Reshaping an antibody against a bacterial DUF2283 protein

The starting design is an antibody Fv modelled against the strands and adjoining loops of a bacterial DUF2283 domain-containing protein. All structures and outcomes here are computed rather than measured, and real binding may differ.

Target: MKVKYSRDVDILSIRLSDDPFDHAEESEGIITHFSKQGKPVLLEIQGARDFLLSSITSLIEESEVTLP

Starting design: VH: QVQLVQSGAEVKKPGSSVKVSCKASGYSSYLPYVEWVRQAPGQGLEWMGIIVPYKQKTDYNQRFKGRVTITADESTSTAYMELSSLRSEDTAVYYCARPEGVERYGFALWGQGTLVTVSS VL: DIVMTQTPLSLSVTPGQPASISCRSSQSLLYDDGDNLLHWYLQKPGQSPQLLIYEASNRESGVPDRFSGSGSGTDFTLKISRVEAEDVGVYYCMQTLERPITFGQGTKLEIK

This is the structural model for those sequences.
């Protein structure tokens, strides 16, 4: 699993597999890329700057229990 | 299967405009960002610009200053590149292209190319 | 604009022999995450460019393992370990670190 932020288009990418993708679907600003066999291979989160800032803010505002 | 399918070849007169289409098939309910590249006969590759539909933004190579307009129609998953004030040196094959996923940056998907011939 | 310089501009190779193509950029292509945003293409006669190598060294799916890429920063190399007849065409390097995206001049590979 590889995570990468592309600053020029403001997309956070989560690559799940190196398999070639066949088709993609968008829902609520998240693009899911699927292989020919229907397995998800790549997630692209559009508008990731706001998504990342919101997630970090939520973690800071909540007390987190440290996991082992 | 994801594909970029372009409109057919065109013959144009100097001073006119051309509009090339690029349909992104295999992308349900949205248009991915698309980049445009051209290649004059016997020459190398030249980047023209990009459209990022979800940001409603374009960026153009300054070498084309004011002559290139890139637009998108999300309802048909189609991007368009219009080049105005055509000159004979604009005779080229025009490509649309994009990465398979943005994080790789390399253009893995290319349209078949559209030959635009500018002649009197 | 980042200038991409390829050498040689033309290459004539006996089938089965290796080939090597160099690409130099006018500035580093290293991105914040440590990836080099340099890519290699083959354009076979009459076809669209075909991605061979992305991010300097990663082989695109379906590309034969006789193709390899290496280098970092400003100096990059594409190698073909054993040239085959189907490898004929023009090879381009491309940078995507900064807009405008720029290409090398191309290297024409021919079979002797």
């Amino acid at each position: 699993m590889k995570v990468k932020y592309s600053r020029d288009v403001d997309i956070l990418s989560i690559r799940l597999s190196d398999d070639p993708f066949d088709h993609a679907e968008e829902s609520e600003g998240i693009i899911t890329h699927f292989s020919k066999q229907g397995k998800p291979v790549l997630l692209e989160i559009q508008g990731a700057r706001d998504f990342l800032l919101s997630s970090i803010t939520s973690l800071i505002e909540e007390s987190e229990v440290t996991l082992p | 299967q994801v594909q970029l399918v372009q409109s057919g070849a065109e013959v144009k007169k100097p001073g006119s405009s051309v509009k090339v289409s690029c349909k992104a098939s295999g992308y349900s309910s949205y248009l991915p960002y698309v980049e445009w590249v051209r290649q004059a006969p016997g020459q190398g590759l030249e980047w023209m610009g990009i459209i990022v539909p979800y940001k409603q933004k374009t960026d153009y190579n300054q070498r084309f200053k004011g002559r290139v307009t890139i637009t998108a129609d999300e309802s048909t998953s189609t991007a368009y590149m219009e080049l105005s004030s055509l000159r004979s040196e604009d005779t080229a094959v025009y490509y649309c292209a994009r990465p398979e996923g943005v994080e790789r940056y390399g253009f893995a998907l290319w349209g078949q190319g559209t030959l635009v011939t500018v002649s009197s | 604009d980042i200038v991409m310089t390829q050498t040689p501009l033309s290459l004539s190779v006996t089938p089965g022999q290796p080939a090597s193509i160099s690409c130099r950029s006018s500035q580093s292509l290293l991105y914040d995450d440590g990836d080099n945003l340099l890519h290699w293409y083959l354009q076979k006669p009459g076809q669209s460019p075909q991605l061979l190598i992305y991010e300097a060294s990663n082989r695109e799916s379906g590309v034969p393992d006789r193709f390899s890429g290496s280098g970092s920063g400003t100096d990059f190399t594409l190698k073909i370990s054993r040239v085959e007849a189907e490898d004929v065409g023009v090879y381009y390097c491309m940078q995507t670190l900064e807009r405008p995206i720029t290409f090398g001049q191309g290297t024409k590979l021919e079979i002797k």

Numbering is sequential along each chain, not by an antibody scheme. Heavy-chain CDR-H1 rests on target A24, E26 and I31, and CDR-H2 covers target V9, I11 and Q46. CDR-H3 reaches target K4, R15, F21 and E44, while the light chain forms salt bridges with target K2, K4, R7 and D8. This design is the current lead until another replaces it.

1. Would ordering heavy-chain Y54V give me a better binder? This CDR-H2 tyrosine hydrogen-bonds to the backbone of target V9 and D10 and lies against I11, Q46 and G47. Prediction: No, an equivalent binder, and the current lead stays. Valine keeps only target Q46, while light-chain Y31 picks up target R7. The tyrosine's hydrogen bonds may add little, perhaps because water can satisfy the same groups.

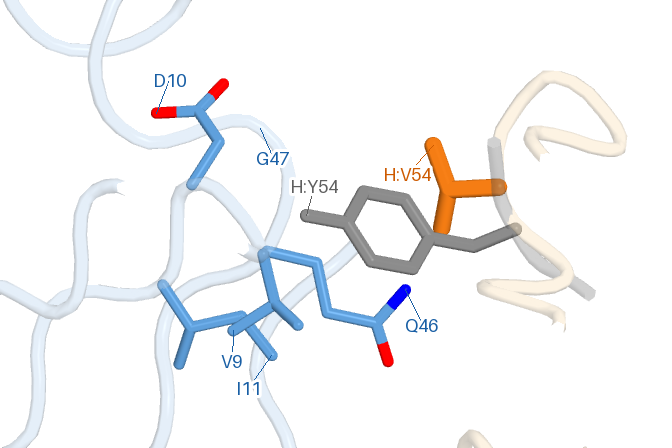
Heavy-chain Y54V beside target V9, D10, I11 and Q46, with the old side chain gray, the new one orange and target residues blue. Here and below, any dashes link polar atoms that lie close in one sampled model; the discussion ignores those that don't recur across predictions.

2. Is heavy-chain S29D and E100Y with light-chain D32L and E55S an upgrade? Heavy-chain S29 has no steady contact, and E100 touches target F21 and hydrogen-bonds to its backbone. Light-chain D32 and E55 pair with target R7 and K4. Prediction: No, more of a sidegrade, and it is not kept. Both salt bridges and the backbone bond go, though heavy-chain Y100 still meets target F21. The antibody shifts, and new hydrogen bonds to target K4, Y5 and E44 may compensate.

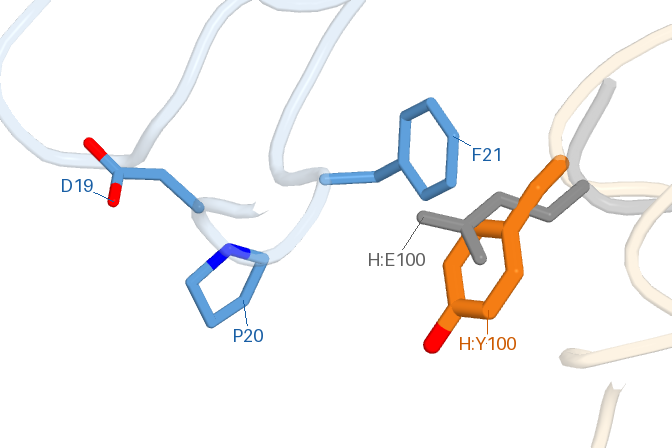
Heavy-chain E100Y beside target D19, P20 and F21.

3. How would you characterise binding after heavy-chain Y30V and Y105S with light-chain Y31M? In that order, the tyrosines rest on target E26 and I31, hydrogen-bond to S6, and touch K4. Prediction: Essentially unchanged binding, so the current lead stands. Valine keeps both contacts, while serine and methionine find no steady partner. None of the three rings appears essential.

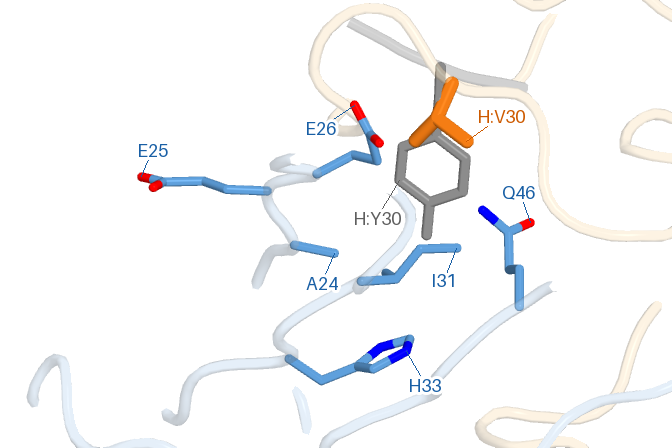
Heavy-chain Y30V near target E26, I31 and Q46.

4. In which direction, if any, does heavy-chain V52I move binding? This CDR-H2 valine sits against target V9. Prediction: Upward, and this design becomes the current lead. Isoleucine meets the same target residue, and its extra carbon plausibly makes the hydrophobic fit snugger. Heavy-chain Y30 also gains a hydrogen bond to target Q46, which may contribute, while light-chain Y31 leaves target K4.

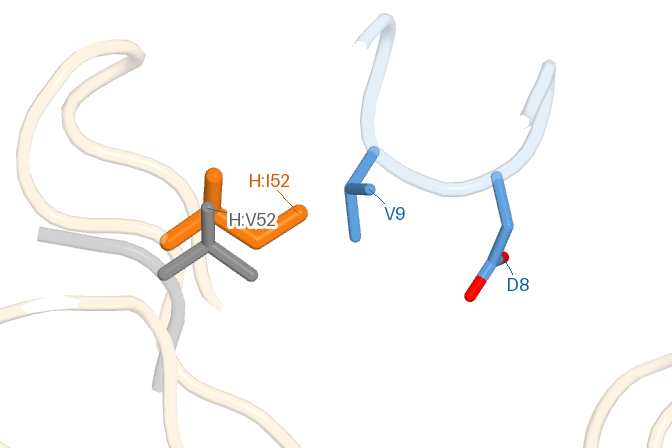
Heavy-chain V52I beside target D8 and V9.

5. Imagine the current lead with only light-chain D33Y added, at a CDR-L1 position that now has no steady contact. How does affinity compare? Prediction: Comparable affinity, and the change is set aside. Tyrosine leans on target K4 and hydrogen-bonds to the Y5 backbone. Lost heavy-chain packing against target Q46 and S6 may offset that gain.

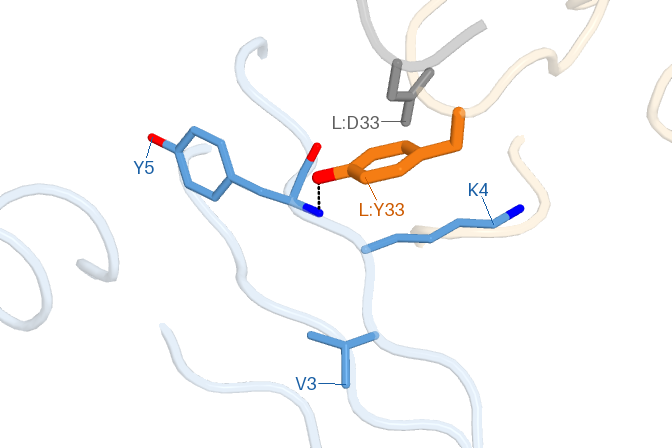
Light-chain D33Y beside target V3, K4 and Y5.

6. Would ordering heavy-chain Y30V, Y33I, Y54F and E103D give me a better binder? Heavy-chain Y30 meets target E26, I31 and Q46, and Y33 covers target V9 and I11. Heavy-chain Y54 touches target I11 and Q46 and bonds to the V9 backbone, while E103 hydrogen-bonds to target S6 near the like-charged D8. Prediction: Yes, a better binder, and all four changes enter the current lead. The shorter aspartate forms a salt bridge with target R15, touches S13 and bonds through its backbone to K4, as glutamate does in the starting design. Phenylalanine spans target D10, I11, Q46 and G47, valine keeps E26 and I31, and isoleucine keeps V9. Trading repulsion for attraction may help, but no single change can be credited.

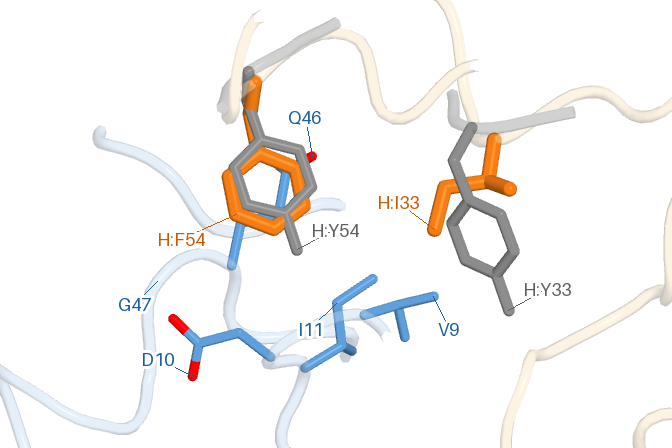
Heavy-chain Y54F and Y33I near target V9, D10, I11 and Q46.

7. Is heavy-chain S28N an upgrade? This CDR-H1 serine shares a backbone-to-backbone hydrogen bond with target A24. Prediction: No, a sidegrade that leaves the current lead in place. Asparagine makes the same bond, which probably depends little on the side chain.

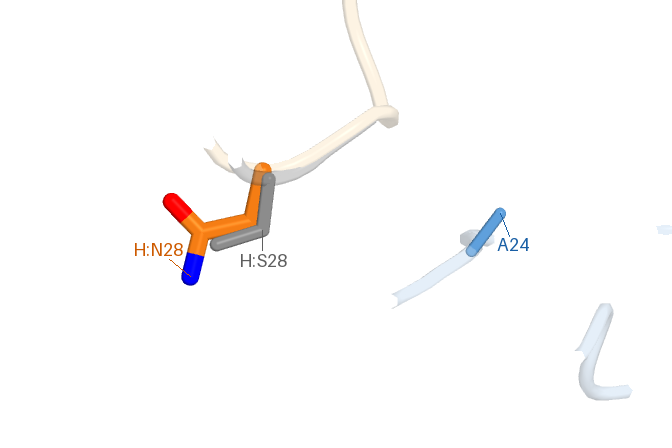
Heavy-chain S28N beside target A24.

8. What is the binding outcome of heavy-chain F54G, E100R and Y105F with light-chain D32Y? Heavy-chain F54 covers target D10, I11, Q46 and G47, E100 meets target F21, and Y105 grazes target D8. Light-chain D32 pairs with target R7. Prediction: Impaired binding, so the design is dropped. Glycine offers only a backbone bond to target Q46, arginine stays on F21, and the new phenylalanine brushes K4, S6 and D8. The new tyrosine touches target R7 and bonds to the Y5 backbone. Losing the ring at heavy-chain 54 and salt bridges to target R7 and D10 may share the blame.

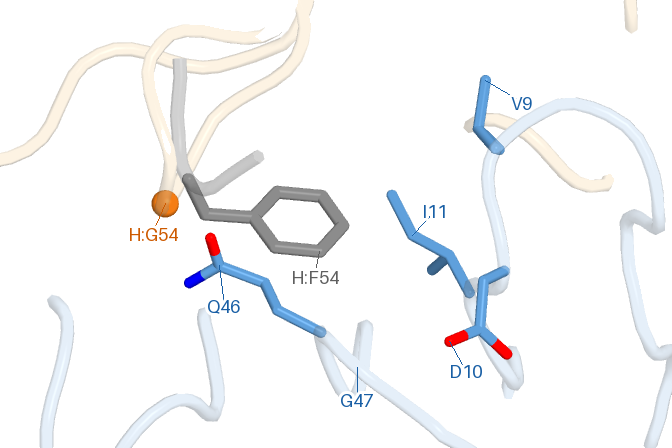
Heavy-chain F54G beside target D10, I11, Q46 and G47.

9. Which way, if any, does binding move with heavy-chain G101Y? This CDR-H3 glycine only skims target R15, F21, L42 and E44. Prediction: Downward, and glycine stays. Tyrosine contacts target R15, F21, H33 and L42 and bonds to the F21 backbone, but heavy-chain Q1 and V2 lose their hydrogen bonds to target D22. Making room for the ring may cost more than its contacts repay.

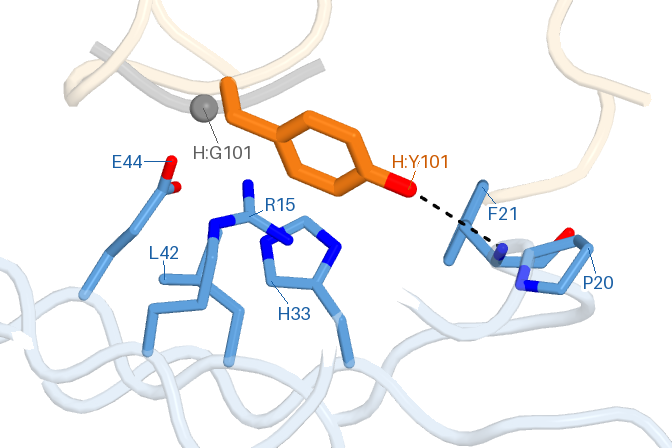
Heavy-chain G101Y among target R15, F21, H33 and L42.

10. Imagine adding heavy-chain Y105P with light-chain Y31D and D33Y. How does affinity compare? Heavy-chain Y105 grazes target D8, light-chain Y31 brushes target K4 and R7, and light-chain D33 now pairs with target K4. Prediction: Higher affinity, making this the current lead. The new tyrosine bonds to the target Y5 backbone, proline and aspartate make no steady contact, and two salt bridges to target K4 disappear. The contacts do not explain the gain well. Proline might stiffen CDR-H3, but it is not tested alone.

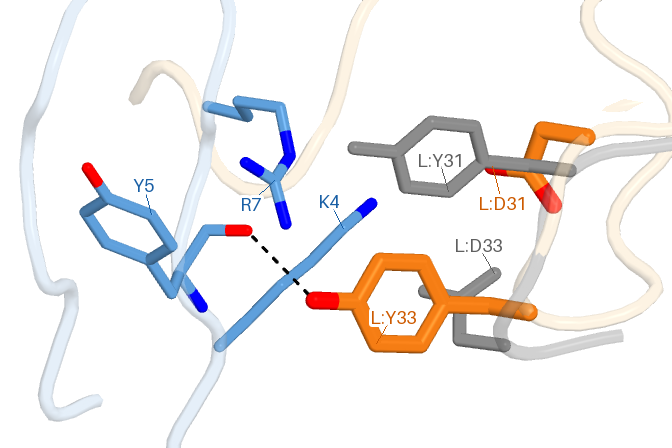
Light-chain D33Y and Y31D near target K4, Y5 and R7.

11. Would ordering heavy-chain V30P and D103F with light-chain D31E and R99G give me a better binder? Heavy-chain V30 touches target E26 and I31, and D103 engages target K4, S13 and R15. Light-chain D31 has no steady partner, and R99 pairs with target D8. Prediction: No, a far worse binder, and it is discarded. Proline keeps valine's contacts, glutamate pairs with target K4, and phenylalanine spreads over K2, V3, K4, S13, R15 and L42. However, the salt bridges to target R15 and D8 vanish, and the antibody shifts, losing bonds to D22 and A24. Lost charge pairing and added bulk are plausible causes.

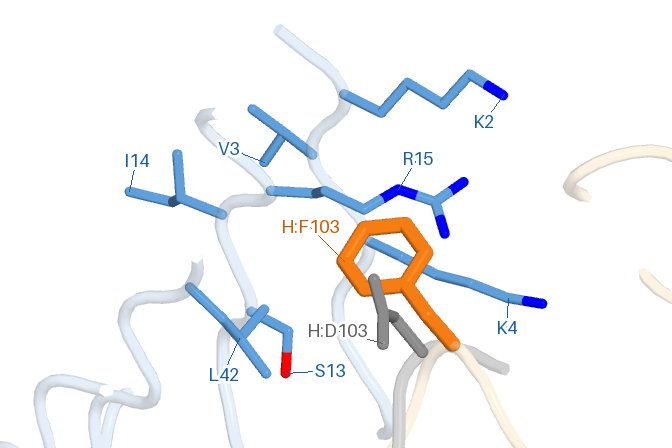
Heavy-chain D103F among target K2, K4, S13, R15 and L42.

12. Is heavy-chain I33G, V34I, F54Y and E100V an upgrade? I33 rests on target V9, and V34 has no steady contact. F54 covers the patch around target I11, and E100 meets target F21. Prediction: No, a downgrade, so the current lead holds. Tyrosine bonds to the backbone of target V9 and D10, valine keeps F21, and neither glycine nor the new isoleucine makes steady contact. Reduced cover of target V9 may be responsible, along with lost contacts from heavy-chain Y27 to target H33 and heavy-chain K55 to target D10.

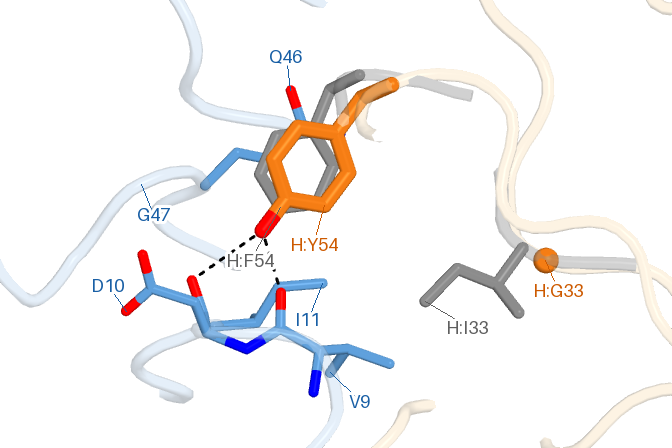
Heavy-chain F54Y and I33G near target V9, D10, I11 and Q46.

13. How would you characterise binding after heavy-chain G26E and R98K with light-chain Y33I and E55I? Heavy-chain G26 bonds to the target A24 backbone, and R98 grazes target E44. Light-chain Y33 bonds to the target Y5 backbone, and E55 pairs with target K4. Prediction: About the same binding, and nothing is carried forward. Glutamate keeps the backbone bond and adds target H23, while lysine brushes F21. Of the isoleucines, only light-chain I33 touches the target, at K4. Light-chain D35 takes over the salt bridge to target K4, which may cushion the losses.

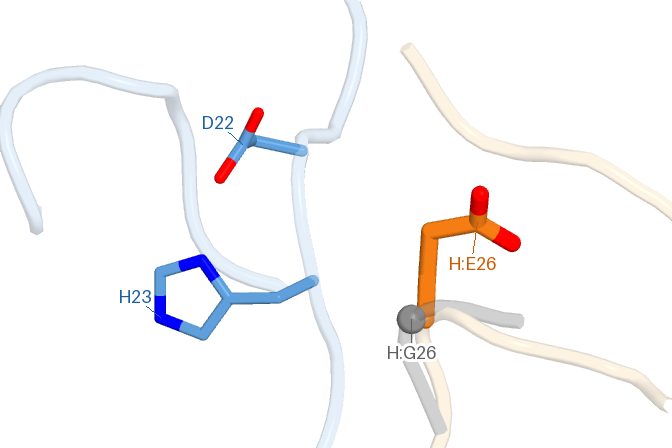
Heavy-chain G26E beside target D22 and H23.

14. In which direction, if any, does light-chain Y33I alone move binding? The tyrosine hydrogen-bonds to the target Y5 backbone. Prediction: No clear movement, and tyrosine stays. Isoleucine has no steady contact, and heavy-chain K55 loses its salt bridge to target D10. Both interactions therefore seem dispensable here.

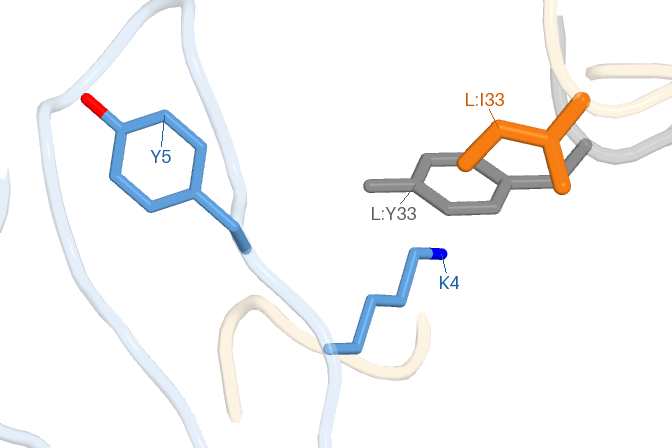
Light-chain Y33I beside target K4 and Y5.

15. Imagine the current lead with heavy-chain V30R, R98Y and D103W. How does affinity compare? V30 lies on target E26 and I31, R98 skims target E44, and D103 engages target K4, S13 and R15. Prediction: Far lower affinity, so the design is dropped. Arginine meets target G29, tyrosine grazes I31, and tryptophan touches K2, K4, R15 and L42 without aspartate's salt bridge or backbone bond. The antibody shifts and loses bonds to target D22 and A24. The resemblance to design 11 suggests that a large ring suits heavy-chain 103 poorly, though neither design isolates it.

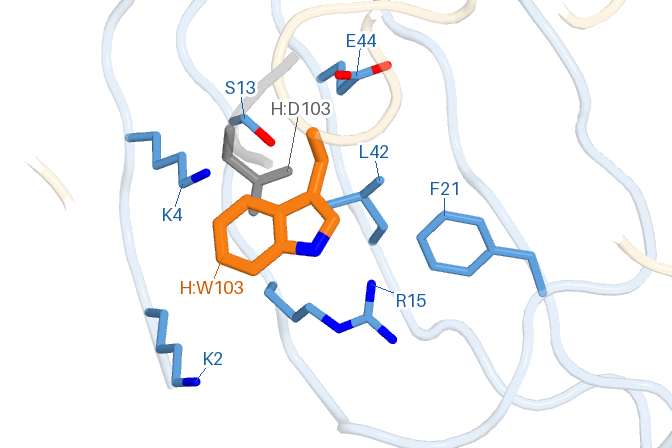
Heavy-chain D103W among target K2, K4, R15 and L42.

16. Would ordering heavy-chain G101Y on the current lead, which now includes design 10's changes, give me a better binder? The glycine lightly touches target R15, L42 and E44. Prediction: No, a worse binder, and it is not kept. Tyrosine again reaches target R15, F21, H33 and L42, but heavy-chain Y27 loses target H33 and heavy-chain V102 loses target V9. The ring appears to gain its contacts at the expense of others.

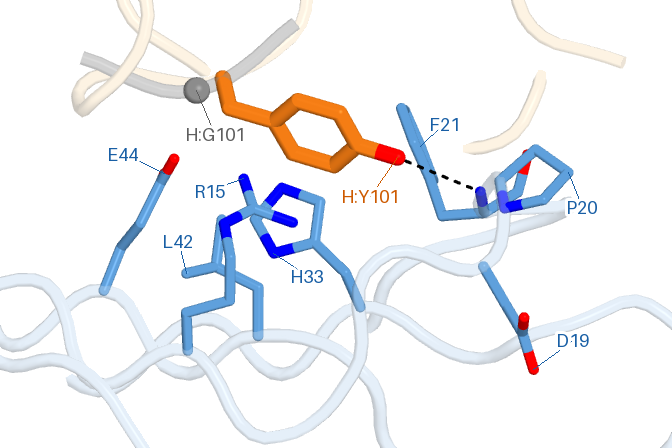
Heavy-chain G101Y near target R15, F21, H33, L42 and E44.

The best overall is design 10, predicted to bind far better than the start, with a confidently modelled interface. It carries heavy-chain Y30V, Y33I, V52I, Y54F, E103D and Y105P, plus light-chain Y31D and D33Y.

Final design: VH: QVQLVQSGAEVKKPGSSVKVSCKASGYSSVLPIVEWVRQAPGQGLEWMGIIIPFKQKTDYNQRFKGRVTITADESTSTAYMELSSLRSEDTAVYYCARPEGVDRPGFALWGQGTLVTVSS VL: DIVMTQTPLSLSVTPGQPASISCRSSQSLLDDYGDNLLHWYLQKPGQSPQLLIYEASNRESGVPDRFSGSGSGTDFTLKISRVEAEDVGVYYCMQTLERPITFGQGTKLEIK

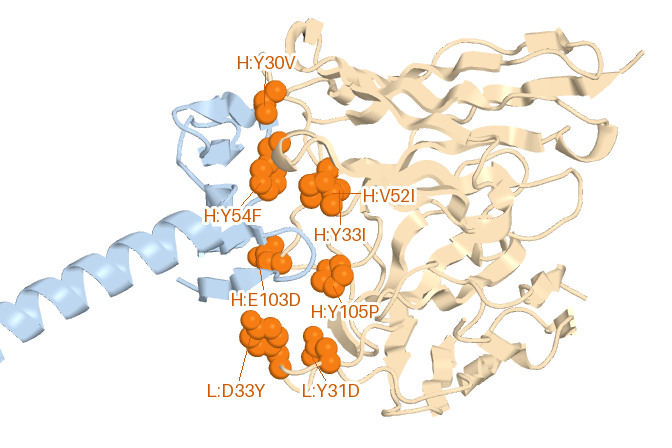
The whole final complex, with the target pale blue, the binder pale orange and side chains that differ from the start as orange spheres.

What does this target want from a binder? The predictions favor hydrophobic cover over target V9 and I11, supplied by heavy-chain I33, I52, F54 and V102. Only isoleucine at 52 shows a benefit on its own. They also favor a small acidic residue at heavy-chain 103, paired with target R15, and an undisturbed run of backbone bonds from heavy-chain Q1, V2, G26 and S28 to target D22 and A24. Valine suffices at heavy-chain 30.

The best design keeps salt bridges from heavy-chain R104 to target D18 and from light-chain R99 to target D8, while the light-chain contacts around target K4 and Y5 look more flexible. The predictions argue against tyrosine in place of heavy-chain G101. Less certainly, because those changes come in groups, they also disfavor large rings at heavy-chain 103 and glycine at heavy-chain 33 or 54. A side chain that touches more of this target can still lower predicted affinity if it unsettles the rest of the interface.